# Side-chain swaps in a nanobody against a Hyphomonas toxin

## The starting design

The starting design was a 113-residue nanobody (VHH), modeled against the helices and strand of a toxin from Hyphomonas.

Target sequence: MNIDFSREAEADIAAINRNGIRLFGVQQAQKYATEMAEAFRFIAEYPLASPVRNELDRPVRVRLFGSHVILYEIREEVALILRIRHGHEDWSAD

Starting nanobody: DVQLQASGGGSVQAGGSLRLSCVASQNVYLFVIVGWYRQVPGSQRERVALIIADLITDAGSVEGRFTISRDNAKNSIYLQMNNLKPEDSAVYYCRALNDDEYWGQGTQVTVSS

Here is the predicted structure of the unmutated complex.
Amino acid sequence: MNIDFSREAEADIAAINRNGIRLFGVQQAQKYATEMAEAFRFIAEYPLASPVRNELDRPVRVRLFGSHVILYEIREEVALILRIRHGHEDWSAD
Amino acid sequence: DVQLQASGGGSVQAGGSLRLSCVASQNVYLFVIVGWYRQVPGSQRERVALIIADLITDAGSVEGRFTISRDNAKNSIYLQMNNLKPEDSAVYYCRALNDDEYWGQGTQVTVSS
Repeated sequence: MNIDFSREAEADIAAINRNGIRLFGVQQAQKYATEMAEAFRFIAEYPLASPVRNELDRPVRVRLFGSHVILYEIREEVALILRIRHGHEDWSAD
Repeated sequence: DVQLQASGGGSVQAGGSLRLSCVASQNVYLFVIVGWYRQVPGSQRERVALIIADLITDAGSVEGRFTISRDNAKNSIYLQMNNLKPEDSAVYYCRALNDDEYWGQGTQVTVSS
């Protein structure tokens, strides 16, 4: 399945990477970014495998990765990555 | 700050190829997201291809005909476009994203039947 990213998801990826560089250095941030890309590949290959959460009145799927949660939905033949939130954030308010 | 200079556009017959280049003023590996977008007048900018860390993805509308790449030694991002169709005619923009968003100035691609 094709994968796409909202503008908000792209900003989330950039913020995660910048914070990772600042806190843990470039090498660790690059490793985390590579692992995040592997999670996106899994979603593209198995888009229905992740559980649905309905807190936002729509079928948003949730995939855990590291200390983050990937929120996505399926639109036609595209897995749309909506947000990537820290695991302790309240993503239902979005 | 970061400057992106896009080039390589032009006029080509359907079925032809073009290679777009985007030269950055800083190392392109510092951006977690790099990509190419295109826009026709009256429409929103559309994603064509991205690199996110080591993930490469492209839009279904390009049907695997376009390949994004980057070259750190030349601080450059490329888009190889093959088997061009008239519907690929647009202004193509490169993009780099870290904590700020940077866009190239655009390069016109015109494909005639």

Structures and changes in binding were all computed, and none was checked by experiment. Numbering is sequential along each chain rather than by an antibody scheme, and residues belong to the nanobody unless labeled as the target's.

In CDR1, V32 and I33 met around target I13. CDR2 ran from target I3 and F5 across to target F40 and R41, with D54 salt-bridged to the latter. In CDR3, R95 paired with target E10 and E101 with target R7, while framework R47 paired with target D4. Each mutant was compared with the reference, the best design up to that point.

## T to M at position 57

The swap was T to M at position 57. Predicted affinity was maintained. In CDR2, threonine had hydrogen-bonded to the backbone of target I3, whereas methionine lay against target I3, D4 and F5. Packing may have offset the lost bond, and the swap was not kept.

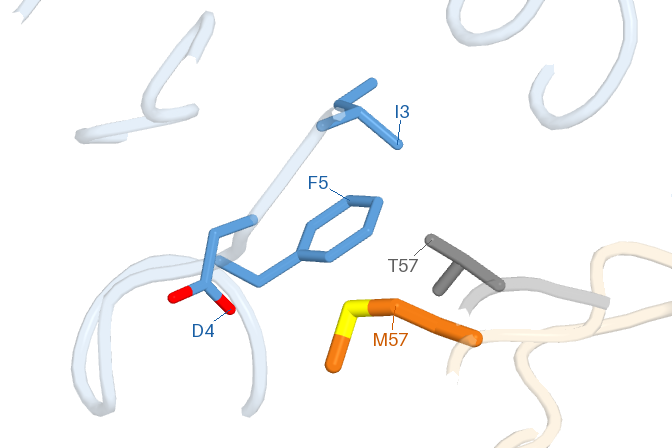
T to M at position 57 beside target I3, D4 and F5, with the old side chain gray, the new one orange and target residues blue. Dashes in these pictures mark polar contacts in a single prediction; the description keeps to bonds found in a majority of the models.

## L to F at position 97

Modeled here was L to F at position 97, which appeared to leave binding unaffected. The ring retained this CDR3 residue's contacts with target E10 and A14 and added target A11. Elsewhere, D54 exchanged its salt bridge for a hydrogen bond to target T34. The reference stood.

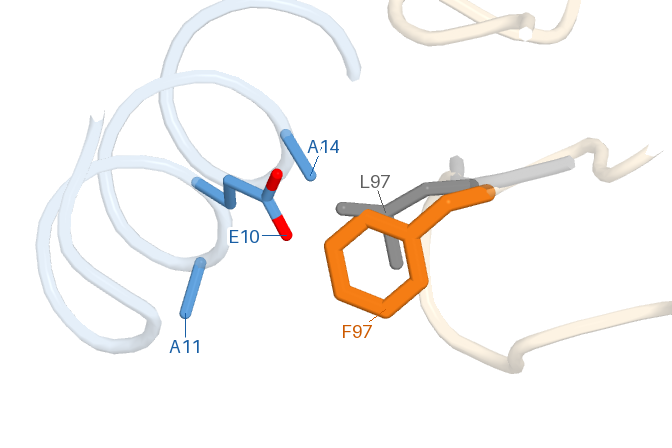
L to F at position 97, with target E10, A11 and A14.

## L to Y at position 55

The model suggested that L to Y at position 55 did not change binding. Like leucine, tyrosine rested on target F40 and R41, and it also reached target I3 and A37. The broader contact brought no evident benefit, so leucine stayed.

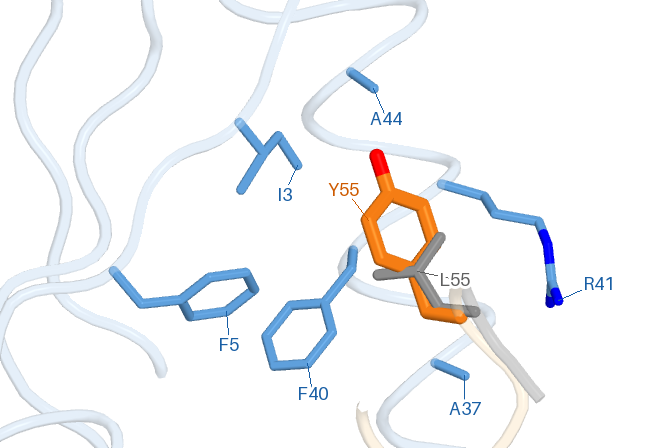
L to Y at position 55, with target I3, A37, F40 and R41.

## N to D at position 98

The swap was N to D at position 98. Predicted affinity improved, and this became the reference. Asparagine had grazed target A14 and N17, and aspartate grazed only the former, so contacts did not explain the gain. Attraction between the new negative charge and nearby target R18 was one possibility.

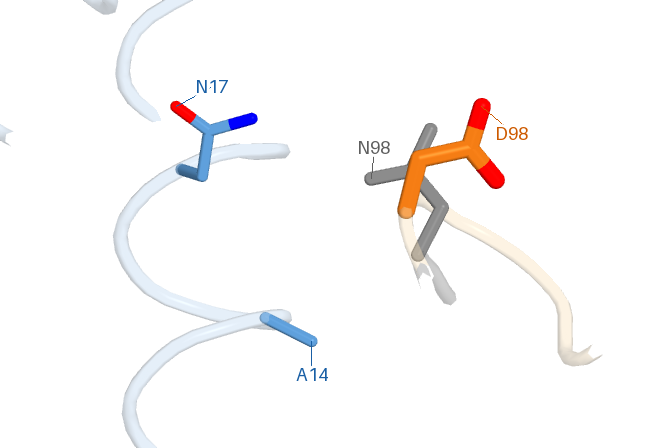
N to D at position 98, with target A14 and N17.

## I to V at position 33

Modeled next was I to V at position 33, which appeared to enhance binding and was carried forward. Valine still touched target E10 and I13. L30 gained a backbone hydrogen bond to target N17, and R47 added bonds to target E10 and the backbone of target F5. The smaller side chain may have let the nanobody settle closer.

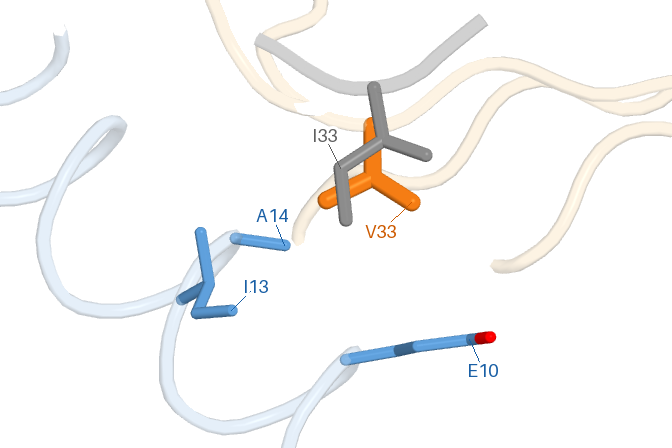
I to V at position 33, with target E10, I13 and A14.

## V to P at position 32

The model suggested that V to P at position 32 loosened binding greatly, and it was dropped. Proline retained contact with target N17 but lost target I13, and T57 lost its hydrogen bond. Proline's rigid ring and missing amide hydrogen may have distorted CDR1.

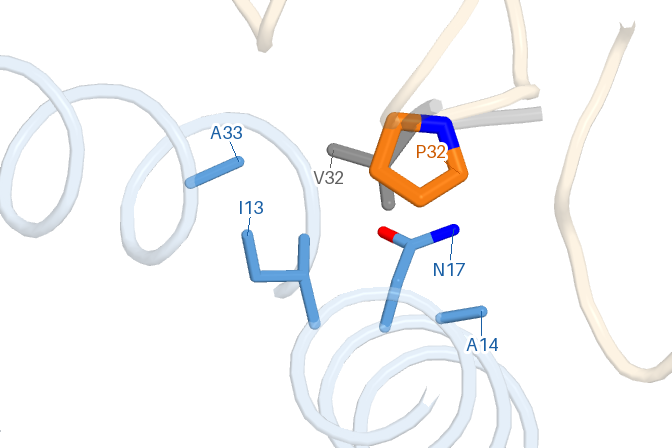
V to P at position 32, with target I13, A14 and N17.

## T to I at position 57

The swap was T to I at position 57. Predicted affinity held steady. Isoleucine gave up the hydrogen bond to target I3 and leaned on target F5, which L50 ceased to touch. As with methionine, the exchange looked even, and the reference was unchanged.

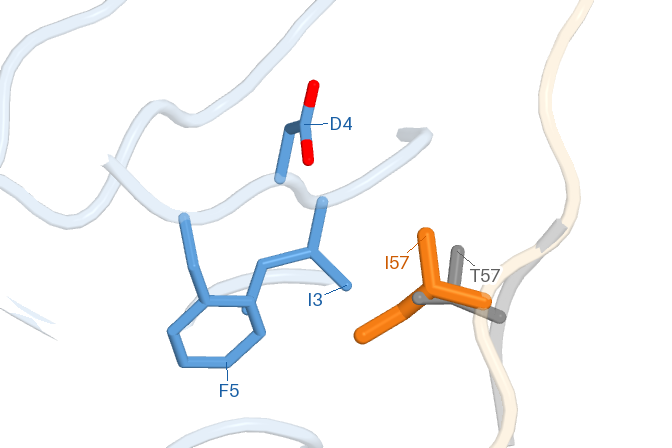
T to I at position 57, with target I3, D4 and F5.

## V to I at position 28, T to I at 57, D to Y at 58

Modeled together were V to I at position 28, T to I at 57 and D to Y at 58, which appeared to enhance binding. All three entered the reference. I57 replaced the hydrogen bond with packing against target I3 and F5, and L30 gained target I21. Positions 28 and 58 had no stable target contact before or after. Because I57 alone had been neutral, the other swaps probably contributed, but their roles could not be separated.

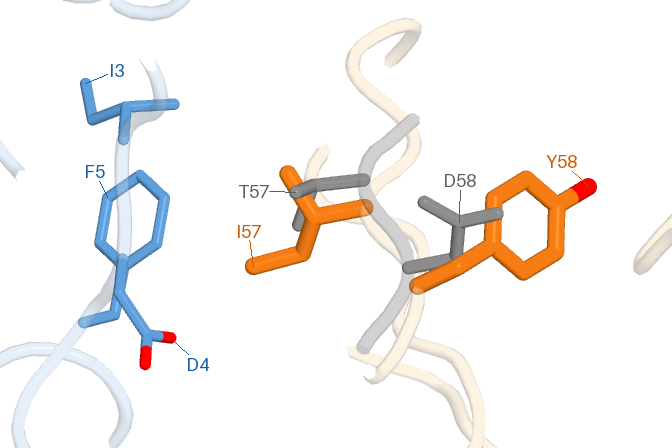
T to I at position 57 and D to Y at 58, with target I3, D4 and F5.

## L to M at position 30, V to L at 32, D to N at 54

The model suggested that L to M at position 30, V to L at 32 and D to N at 54 loosened binding. M30 lost target V26, while L32 added target A33. Neutral N54 escaped the like charge of target E38 but had a hydrogen bond to target R41 in place of the salt bridge. Either loss may have mattered, and new salt bridges from D98 and D99 to target R18 did not rescue the set, which was dropped.

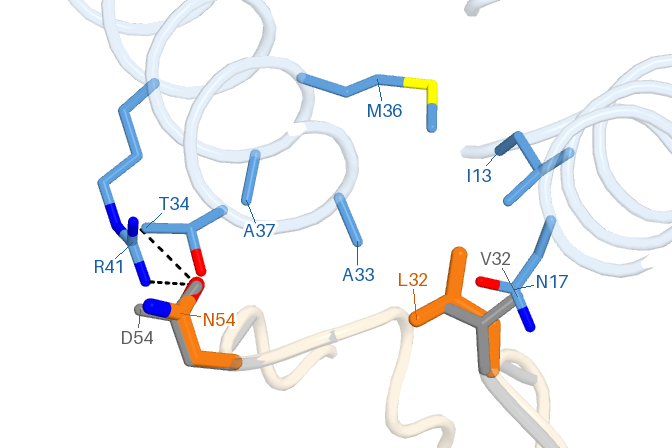
V to L at position 32 and D to N at 54, with target I13, N17, A33 and R41.

## D to I at position 99

The swap was D to I at position 99. Predicted affinity was maintained. Both side chains lay against target R18, and D98 now salt-bridged to that arginine, perhaps making a charge at 99 dispensable. The swap was not adopted.

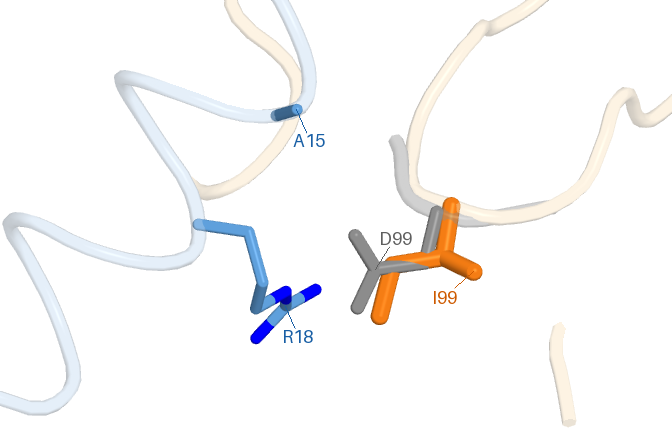
D to I at position 99, with target A15 and R18.

## I to F at position 52

Modeled here was I to F at position 52, which appeared to impair binding severely. The ring retained target I13 but left target F5 for target A33, M36, A37 and F40. Meanwhile, L30 lost its hold on target N17 and I21, suggesting that the bulk displaced CDR1. Isoleucine stayed.

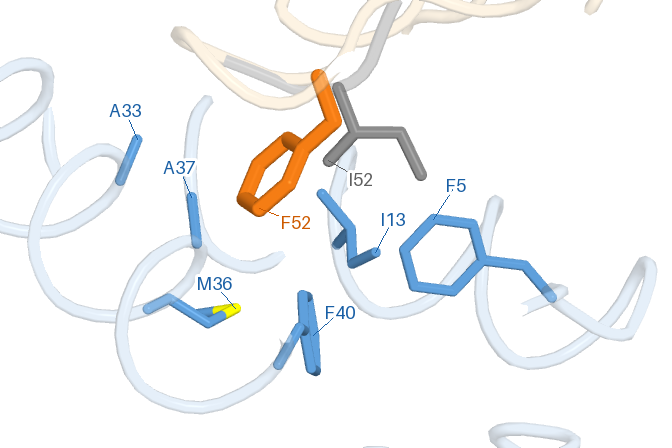
I to F at position 52, with target F5, I13, A33, M36, A37 and F40.

## L to N at position 30, V to I at 33, D to N at 98

The model suggested that L to N at position 30, V to I at 33 and D to N at 98 loosened binding greatly, and none was kept. N30 preserved leucine's contacts but set a polar amide against nonpolar target I21 and V26. I33 regained target E10 as L50 lost it, and position 98 remained peripheral. Undoing two earlier gains probably contributed, so the cost of N30 was unclear.

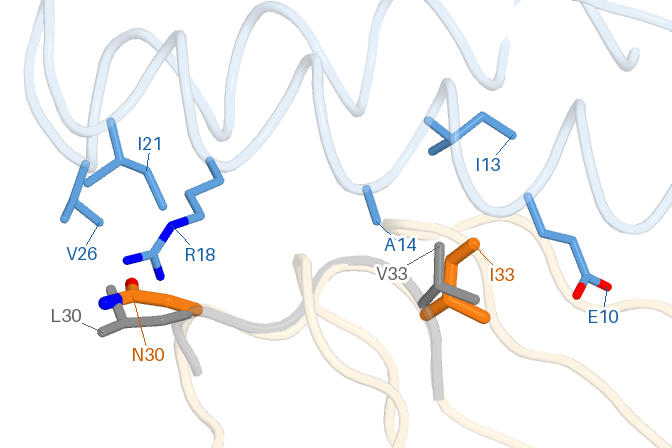
L to N at position 30 and V to I at 33, with target E10, I13, I21 and V26.

## V to I at position 33, A to G at 53, I to T at 57

The swaps were V to I at position 33, A to G at 53 and I to T at 57. Predicted affinity worsened, and the reference stood. Lacking a methyl group, G53 only brushed target A33, and T57 traded packing for its former hydrogen bond. I33 again touched target E10 in place of L50, consistent with the earlier preference for valine, though no swap was isolated.

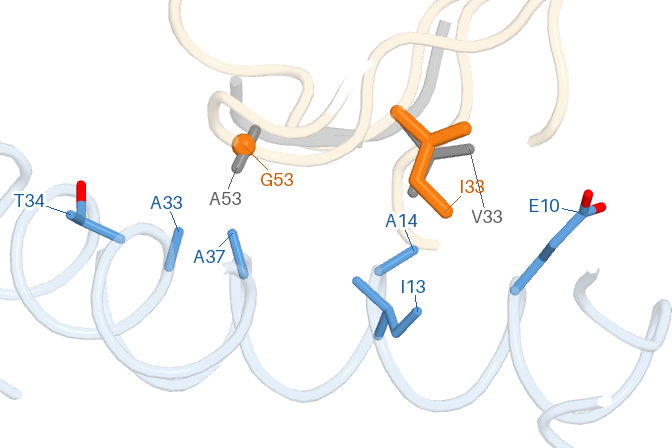
V to I at position 33 and A to G at 53, with target E10, I13 and A33.

## L to G at position 30, I to L at 52, D to A at 54

Modeled together were L to G at position 30, I to L at 52 and D to A at 54, which appeared to impair binding severely. L52 retained target F5 and I13. Backbone hydrogen bonds at 30 and 54 survived, but the packing against target I21 and V26 and the salt bridge to target R41 disappeared. Those side-chain losses plausibly shared the cost, and the mutant was discarded.

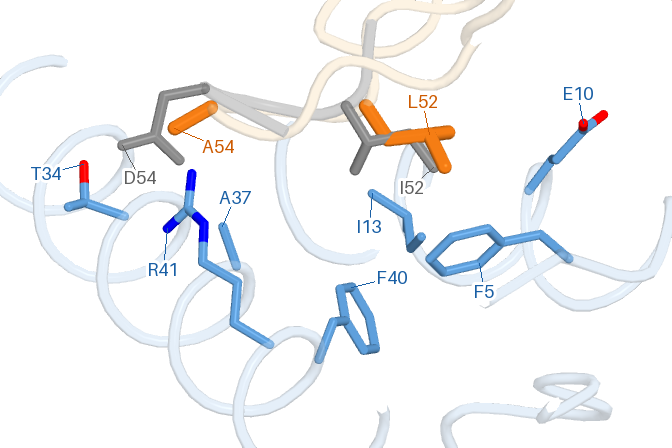
I to L at position 52 and D to A at 54, with target F5, I13 and R41.

## L to W at position 55

The model suggested that L to W at position 55 loosened binding. Tryptophan added target I3 and A44 to leucine's contacts, but A53 left target A33 and D54 lost its backbone bond to target R41. Tyrosine had been tolerated earlier, so the larger double ring may have crowded CDR2. Leucine stayed.

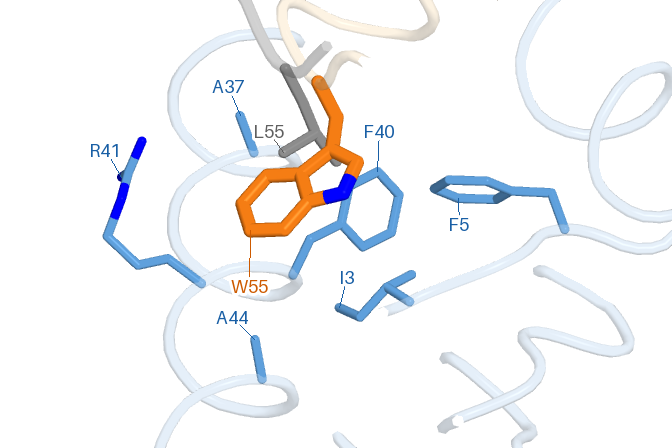
L to W at position 55, with target I3, F5, F40, R41 and A44.

## L to Y at position 30, R to Y at 95, L to A at 97

The swaps were L to Y at position 30, R to Y at 95 and L to A at 97. Predicted affinity fell sharply, and none was kept. Y30 preserved leucine's contacts. Y95 lost the salt bridge to target E10, and A97 lost that residue and only skimmed target A14. The weakened CDR3 contact was a likely, though unisolated, cause.

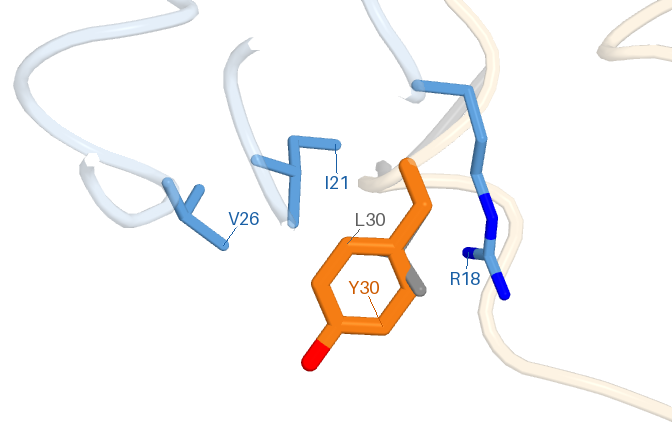
L to Y at position 30, with target R18, I21 and V26.

## The final design

The best design carried I28, V33, I57, Y58 and D98. It was predicted to bind far better than the start, with a confidently modeled interface.

Final nanobody: DVQLQASGGGSVQAGGSLRLSCVASQNIYLFVVVGWYRQVPGSQRERVALIIADLIIYAGSVEGRFTISRDNAKNSIYLQMNNLKPEDSAVYYCRALDDDEYWGQGTQVTVSS

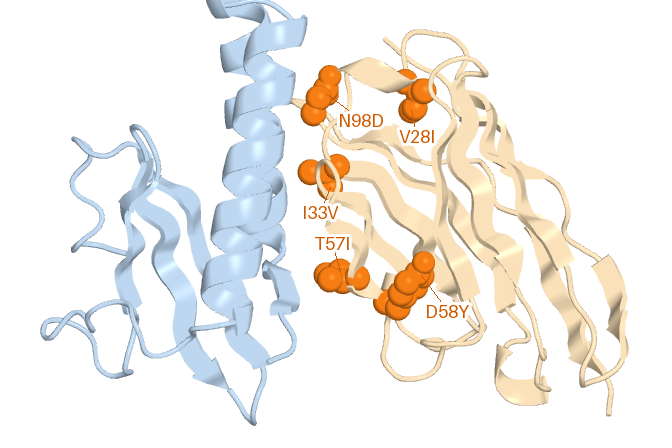
The final complex, with the target pale blue, the nanobody pale orange and the changed side chains as orange spheres.

## What the predictions favored

The predictions favored compact nonpolar side chains around target F5 and I13: valine at 32 and 33 and isoleucine at 52. Leucine at 30 covered target I21 and V26, alanine at 53 met target A33, and leucines at 55 and 97 lay on target F40 and A14, respectively.

Complementary charges bordered this core, with R47 and R95 facing target E10, R47 also facing target D4, and D54 facing target R41. The evidence for keeping D54 and R95 came only from combined swaps, and R47 was never varied. Aspartate was preferred to asparagine at 98, while 57 and 99 tolerated polar or nonpolar residues.

The predictions argued against proline at 32, phenylalanine at 52 and tryptophan at 55. Touching more of the target was no advantage in itself, particularly when neighboring residues lost their contacts.